Substitutions in a minibinder against HPr

The target is the phosphocarrier protein HPr from Actinomycetaceae.

Target sequence: MYTQTARVGSEVGLHARPAALIARKAQEFETAVFVTLGDETVEATSGLMIMTLGAQYGDEVVISSEDEEAVKQVSKLVEQAITPL

Starting binder sequence: SRFYRRTAKKFARYLEQRPSEEHEDEIMEIVDEFLEKARNKSPATILRYYRQAKRRIREKFPDDFPDLDQ

Predicted starting complex, target first:
Amino acid sequence: MYTQTARVGSEVGLHARPAALIARKAQEFETAVFVTLGDETVEATSGLMIMTLGAQYGDEVVISSEDEEAVKQVSKLVEQAITPL
Amino acid sequence: SRFYRRTAKKFARYLEQRPSEEHEDEIMEIVDEFLEKARNKSPATILRYYRQAKRRIREKFPDDFPDLDQ
């Protein structure tokens, strides 16, 4: 099991657009990917469940998977500022 | 609040069980609006916004979620 801490880079938090992008990336991998904030863990393949975490700008979440590349790529998206200009 | 988080999870889990890829983006936006409006509100207000969000989804996508309003 690989893990990486990712600091939420979206100024509005993990709302619909960032959550959808993260979910679509996680769906590219055959191995399950999880996002944890505090005591709450959700599957990264569900944008709806990601939004329920309530992760805000600057919060630290833990990305976990048995696929190390999935952890790296999902963490990268969590850290991006995905707010449209 | 525990009621807010429980309600949010219940909503997400129900919607996830009836996949509608054609409407996913619109459904996520409706849920996002609910999550933002209901944050830090009383349980009565959260429940009112929850019912409104369910009604919007049922009215826009009546064939996809026939039993959404309990």

All structures and outcomes here are computed predictions, and none has been tested by experiment.

Q: In the binder's helix 1, Arg13 rests on target Met49 and Glu16 hydrogen-bonds to target Ser46. In helix 2, Asp32 hydrogen-bonds to target His15 and touches target Ala16 and Met51. What do R13M, E16S and D32W do together?

A: Predicted binding is reduced, so the starting design stays. Met13 still meets target Met49, but Ser16 and Trp32 both lose their hydrogen bonds. Those polar links may matter, though the trial cannot separate them.

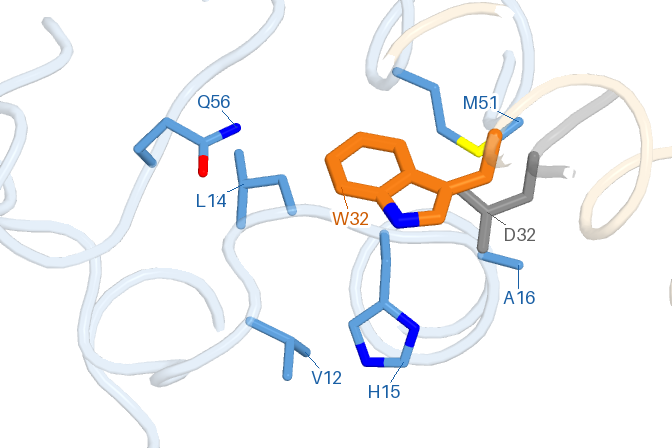
D32W, with the old side chain gray, the new one orange, and target residues including His15, Ala16 and Met51 blue. Throughout, dashed lines are the polar contacts of just the one model drawn; some don't hold up in repeat predictions, and the text doesn't count them.

Q: Binder Leu35 in helix 2 lies against target Met51, while loop residue Arg39 grazes target Gly54 and Gln56. How do L35F and R39H fare with E16K, at the bond to target Ser46?

A: The variant ranks far lower and is dropped. It cannot be placed reliably on the target, so its contacts offer no explanation.

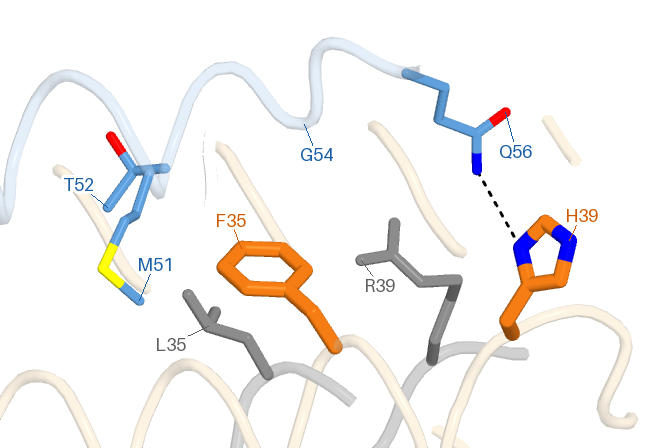
L35F and R39H beside target Met51, Thr52, Gly54 and Gln56.

Q: Binder Glu24 and Glu36 in helix 2, and Tyr50 in helix 3, make no consistent contact with the target. What follows from E24L, E36Q and Y50L?

A: Predicted binding is improved, and this becomes the best design so far. Leu24 now meets target Leu48 and Gln36 meets target His15, while Leu50 stays off the interface. Replacing the charged glutamates plausibly extends the contact surface of helix 2, although no substitution is tested alone.

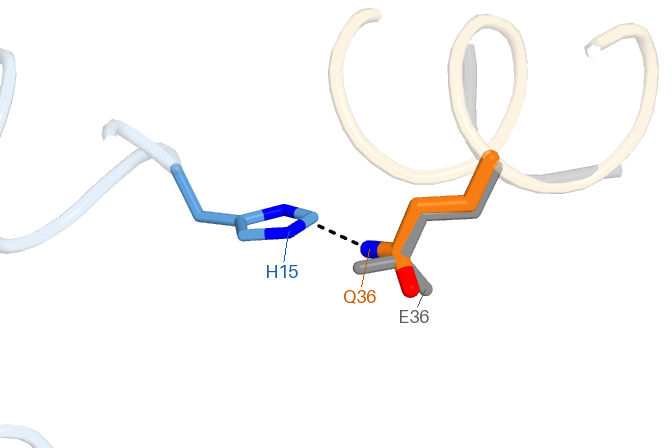
E36Q beside target His15.

Q: Binder Leu15 in helix 1 brushes target Leu48, Glu16 bonds to target Ser46, and Asp32 bonds to the target's His15 and Ala16 backbone. What about L15Y, E16F and D32Q?

A: They are predicted to impair binding greatly and are discarded. No dependable arrangement emerges. Phenylalanine cannot supply the side-chain hydrogen bond at position 16, which may contribute.

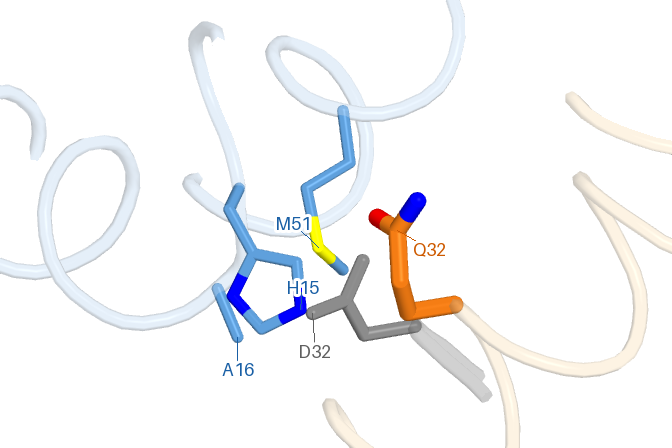
D32Q with target His15, Ala16 and Met51.

Q: In helix 2, binder Val31 sits against target Leu48 and Met51, and Leu35 shares that methionine. What happens when V31I and L35F enlarge both?

A: The design ranks far worse and is set aside. Ile31 keeps target Leu48 but loses Met51, while Phe35 touches target Met51 and Thr52. Binder Tyr4 gains a hydrogen bond to the target's Thr52 backbone, Gln36 gains one to target Gln56, and Glu29 meets target Ala16. The added bulk may shift a close fit in ways these gains cannot repay.

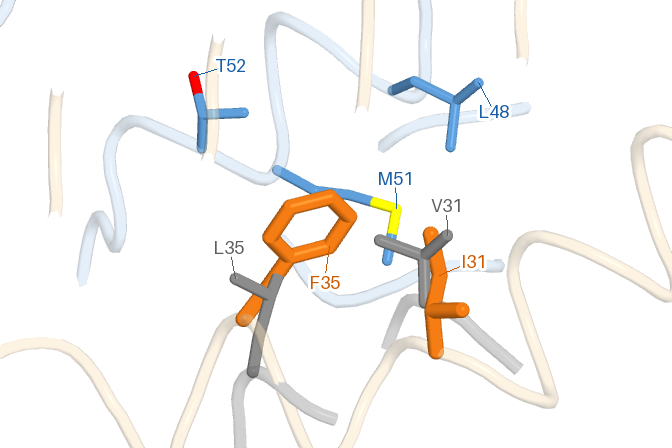
V31I and L35F with target Leu48, Met51 and Thr52.

Q: Binder Leu15 grazes target Leu48, Glu29 in helix 2 grazes target Ala16, and Asp32 bonds to target His15 and Ala16. How do L15F, E29F and D32N compare?

A: The result is inferior by the score and is not kept. Phe15 remains marginal, Phe29 finds no partner, and binder Met28 loses target Ala19. Asn32 touches target His15 and Met51 but makes neither hydrogen bond. Since asparagine is about the size of aspartate, the carboxylate itself may be what suits this site.

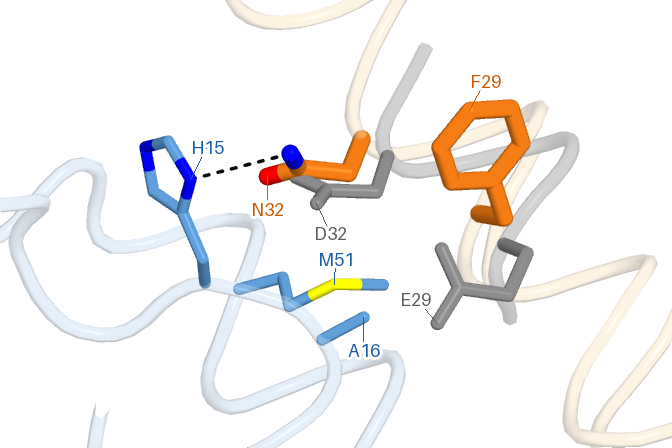
D32N and E29F near target His15, Ala16 and Met51.

Q: What comes of E16R, E29R and D32I, which replace the binder's acidic residues facing target Ser46, Ala16 and His15, respectively?

A: Predicted binding is sharply reduced, and the best design so far stands. The binder's placement is uncertain. Losing the carboxylates at positions 16 and 32 is a possible cause, as is the large shift in charge.

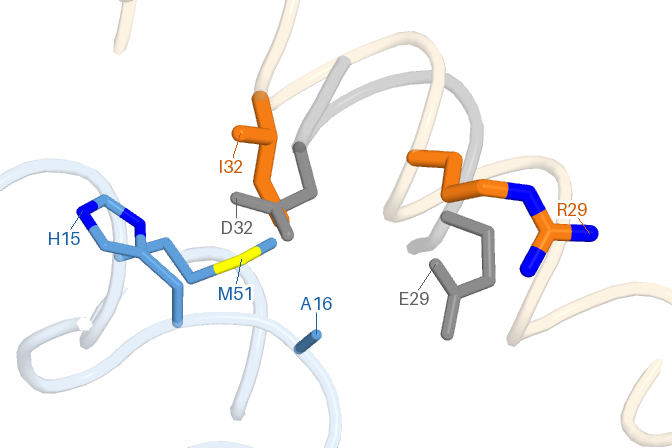
D32I and E29R with target His15, Ala16 and Met51.

Q: Binder Lys9 in helix 1 forms a salt bridge with target Glu40 and, like Arg13, leans on target Met49. Leu35 touches target Met51. What do K9F, R13L and L35F yield?

A: This combination ranks far lower and is dropped. Phe9 keeps target Met49 but has no salt bridge, and Leu13 leaves the interface. Phe35 reaches target Met51 and Thr52, while binder Val31 loses target Leu48 and Met51. Both lost charge pairing and crowding near Val31 could be responsible.

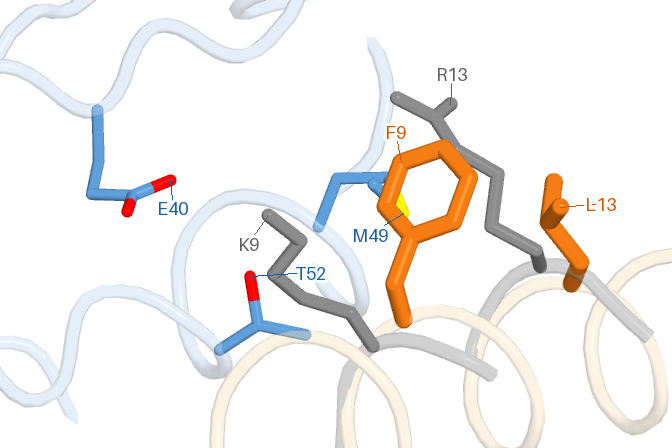
K9F and R13L near target Glu40, Met49 and Thr52.

Q: Binder Arg5 in helix 1 also forms a salt bridge with target Glu40. Glu29 skims target Ala16, and Leu35 rests on target Met51. How do R5K, E29R and L35Y perform?

A: They rank far worse and are not adopted. Lys5 touches target Glu40 without the bridge, Arg29 has no lasting contact, and Tyr35 meets target Met51 and Thr52. Binder Lys9 takes over from Ala8 against that threonine. Once more, a ring at position 35 accompanies rearranged packing, suggesting a poor fit.

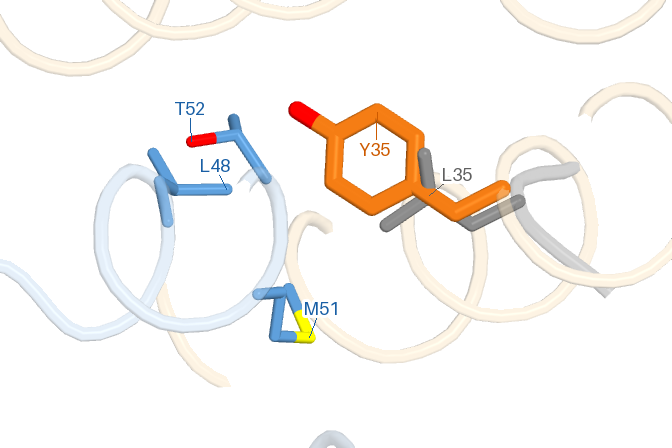
L35Y with target Leu48, Met51 and Thr52.

Q: Binder Arg13 contacts target Met49, Glu16 bonds to target Ser46, and Gln36 contacts target His15. What is the effect of R13W, E16P and Q36Y?

A: Predicted binding is greatly reduced, so none is retained. Trp13 only skims target Met49, Pro16 skims target Leu48, and Tyr36 disengages. Binder Leu15 settles on target Leu48 and Gln17 picks up the bond to target Ser46. Proline lacks a backbone amide hydrogen and may distort the end of helix 1.

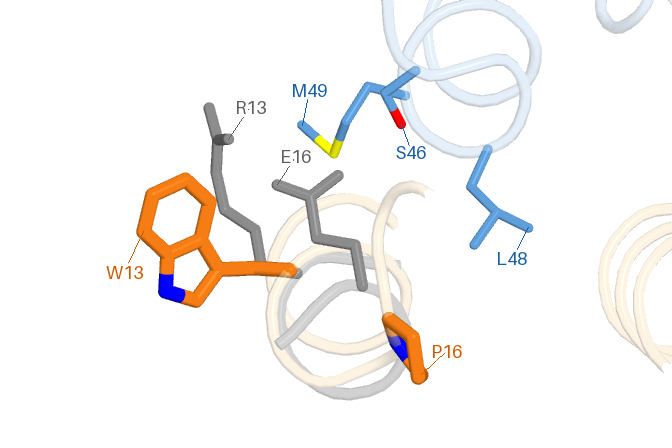
E16P and R13W beside target Ser46, Leu48 and Met49.

Q: In helix 2, binder Asp25 lightly touches target Arg24, and Ile27 lightly touches target Leu48. What do D25F and I27V bring?

A: Predicted binding is essentially unchanged, and the best design so far stays. Phe25 lies across target Ala16, Arg17 and Ala20, while Val27 loses contact. A gain and a loss may cancel, or both may matter little.

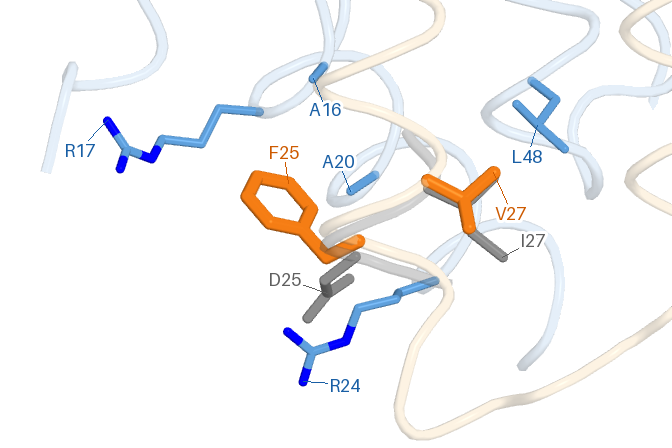
D25F and I27V with target Ala16, Arg17, Ala20, Arg24 and Leu48.

Q: What if D25F, replacing the aspartate near target Arg24, is paired with E16D, which shortens the side chain bonded to target Ser46?

A: This pair ranks higher and is carried forward. Asp16 preserves the hydrogen bond, and Phe25 again covers target Ala16, Arg17 and Ala20. The ring probably buries the alanine methyl groups and the arginine's carbon chain, while the shorter acid may give up less flexibility on bonding. The difference from the previous trial could reflect Asp16, keeping Ile27, or both.

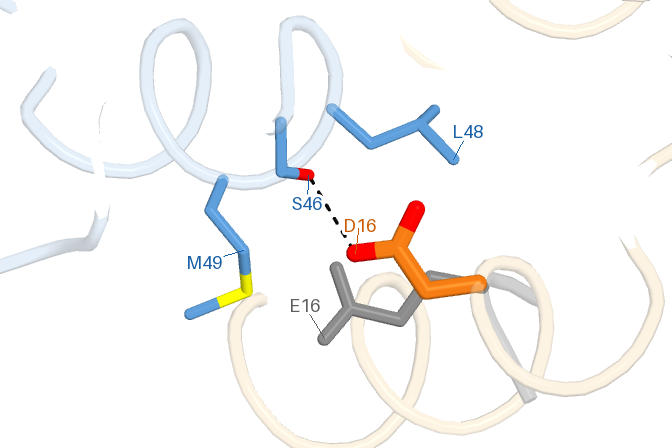
E16D near target Ser46, Leu48 and Met49.

Q: Binder Met28 in helix 2 nestles among target Ala16, Ala19, Ala20, Gly47, Leu48 and Met51, and Asp16 bonds to target Ser46. How do D16T and M28F fare?

A: They are predicted to impair binding and are left out. Thr16 still bonds to target Ser46 and lies against it. Phe28 keeps the methionine's partners except target Ala19, and binder Ala8 loses target Thr52. A rigid ring may fit less well than flexible methionine, or the missing charge at position 16 may matter.

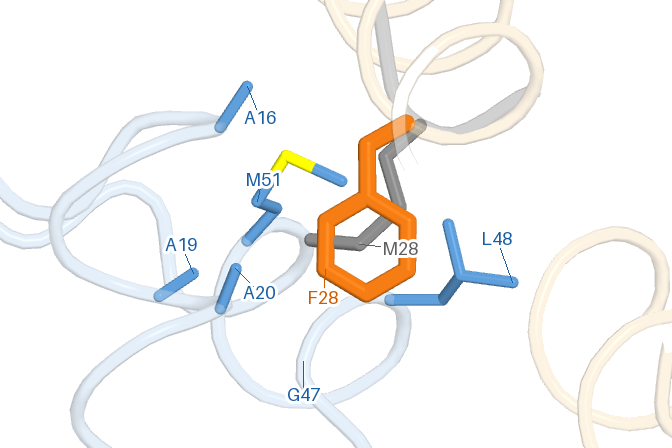
M28F among target Ala16, Ala19, Ala20, Gly47, Leu48 and Met51.

Q: In helix 1, binder Arg5 now has no regular partner, and Ala8 sits against target Thr52. What happens with R5Y and A8Y?

A: The variant is far inferior by the score and is discarded. Tyr5 reaches target Glu40, Thr52 and Leu53, and binder Lys9 bonds to the target's Thr41 backbone, but Tyr8 only grazes target Thr52. Tyrosine may be too large for the space alanine occupies.

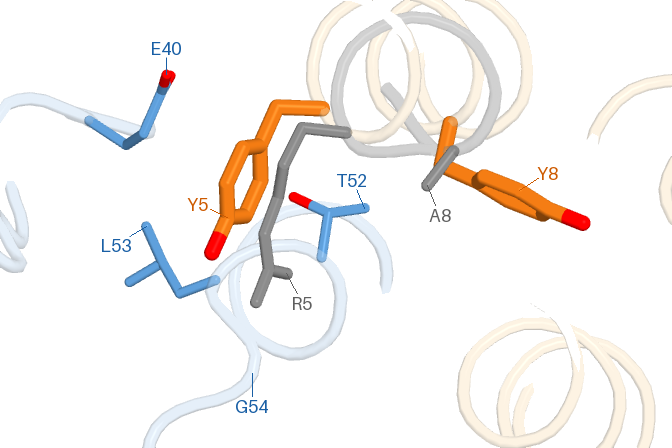
R5Y and A8Y with target Glu40, Thr52, Leu53 and Gly54.

Q: What about R5A, A8G and R39P, replacing the binder's unpartnered Arg5, its Ala8 on target Thr52, and its loop Arg39 near target Gly54 and Gln56?

A: The design ranks far lower and is not kept. With no trustworthy placement, the cause is unclear, though glycine may loosen helix 1 and proline may constrain the loop.

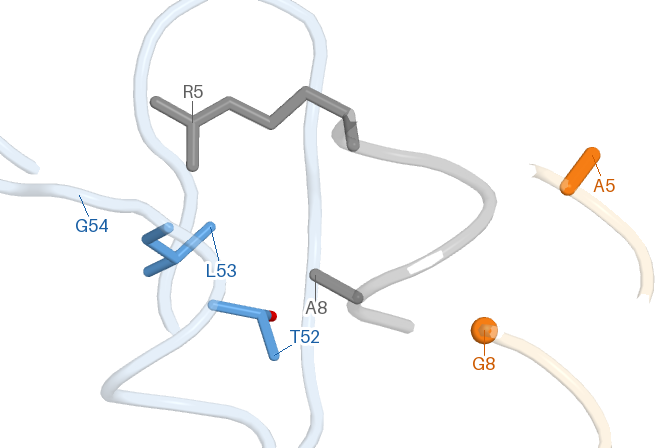
R5A and A8G, overlaid on the earlier design's pose, with target Thr52, Leu53 and Gly54.

Q: Binder Asp16 bonds to target Ser46, Leu24 now just brushes target Leu48, and Leu35 rests on target Met51. What results from D16G, L24I and L35S?

A: Predicted binding is much reduced, and all are dropped. Gly16 loses the hydrogen bond, Ile24 remains marginal, and Ser35 scarcely reaches target Met51 and Thr52. Taken with the aromatic variants, this suggests that position 35 suits a medium-sized hydrophobic side chain.

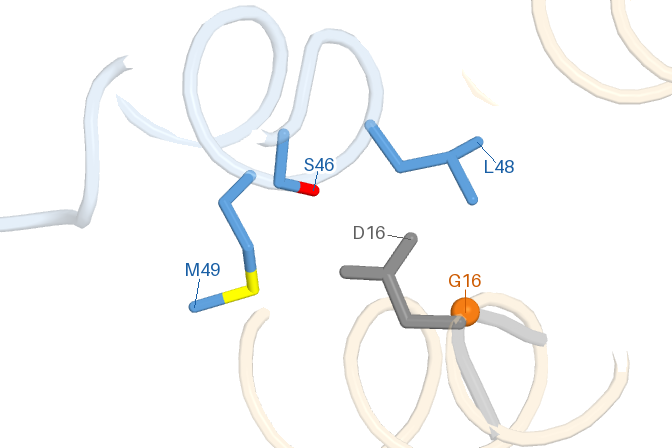
D16G beside target Ser46, Leu48 and Met49.

Q: Binder Asp16 bonds to target Ser46, Phe25 covers target Ala16, Arg17 and Ala20, and Met28 fills the neighboring hydrophobic patch. How do D16P, F25S and M28Q compare?

A: They rank far worse, leaving the best design so far in place. No reliable complex is predicted. Removing a hydrogen-bonding group while making two hydrophobic side chains polar plausibly leaves too little to hold the binder.

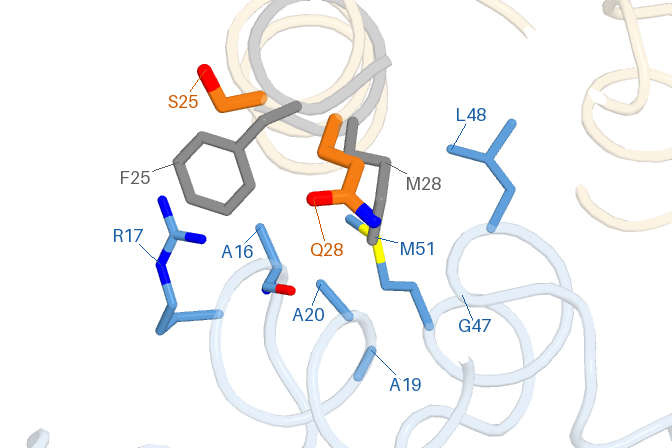
M28Q and F25S with target residues including Ala16, Arg17, Ala20, Leu48 and Met51.

Q: Binder Pro19 and Asp63 lie in loops and Gln52 in helix 3, all without persistent target contact. What do P19V, Q52E and D63R do?

A: They are predicted to improve binding and are kept. Val19 brushes target Leu48, while Glu52 and Arg63 stay off the interface. Binder Leu24 settles back onto target Leu48, and Ala8 loses target Thr52. The loop around position 19 may adjust, but the contacts do not clearly explain the gain.

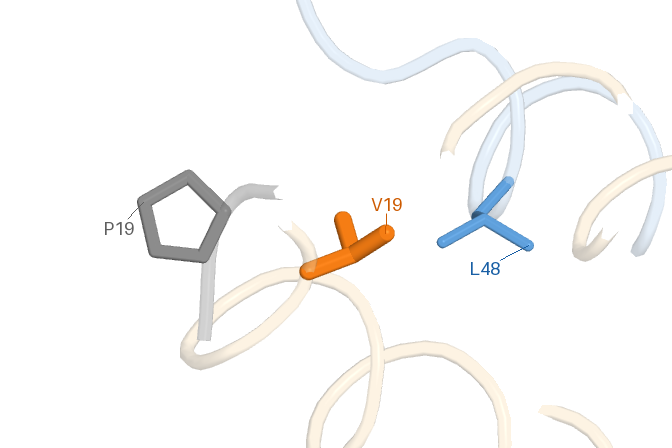
P19V beside target Leu48.

This last variant is the best design overall. It carries E16D, P19V, E24L, D25F, E36Q, Y50L, Q52E and D63R, ranks far higher than the start, and has a confidently predicted interface.

Final binder sequence: SRFYRRTAKKFARYLDQRVSEEHLFEIMEIVDEFLQKARNKSPATILRYLREAKRRIREKFPRDFPDLDQ

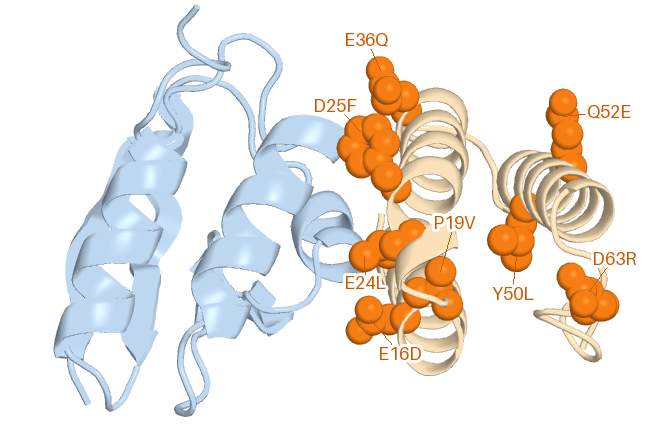
The whole final complex, with the target pale blue, the binder pale orange, and side chains that differ from the start as orange spheres.

The predictions favor a hydrophobic face on binder helix 2 against target Leu48 and Met51, with flexible Met28 at its center and aliphatic Leu24, Val31 and Leu35 along it. Aromatic Phe25 extends this face over target Ala16, Arg17 and Ala20. From helix 1, small Ala12 meets target Leu48, and the long side chains of Lys9 and Arg13 cover target Met49.

Around that core, they favor binder Asp16 bonding to target Ser46, Asp32 bonding to target His15 with Gln36 alongside, and positively charged Lys9 pairing with target Glu40, which Arg5 also touches. They disfavor rings at binder positions 8, 28 and 35, polar replacements for Met28 or Leu35, loss of the acids at 16 and 32, and glycine or proline at the helix 1 positions tried. Because every trial combines substitutions, each of these preferences remains an inference.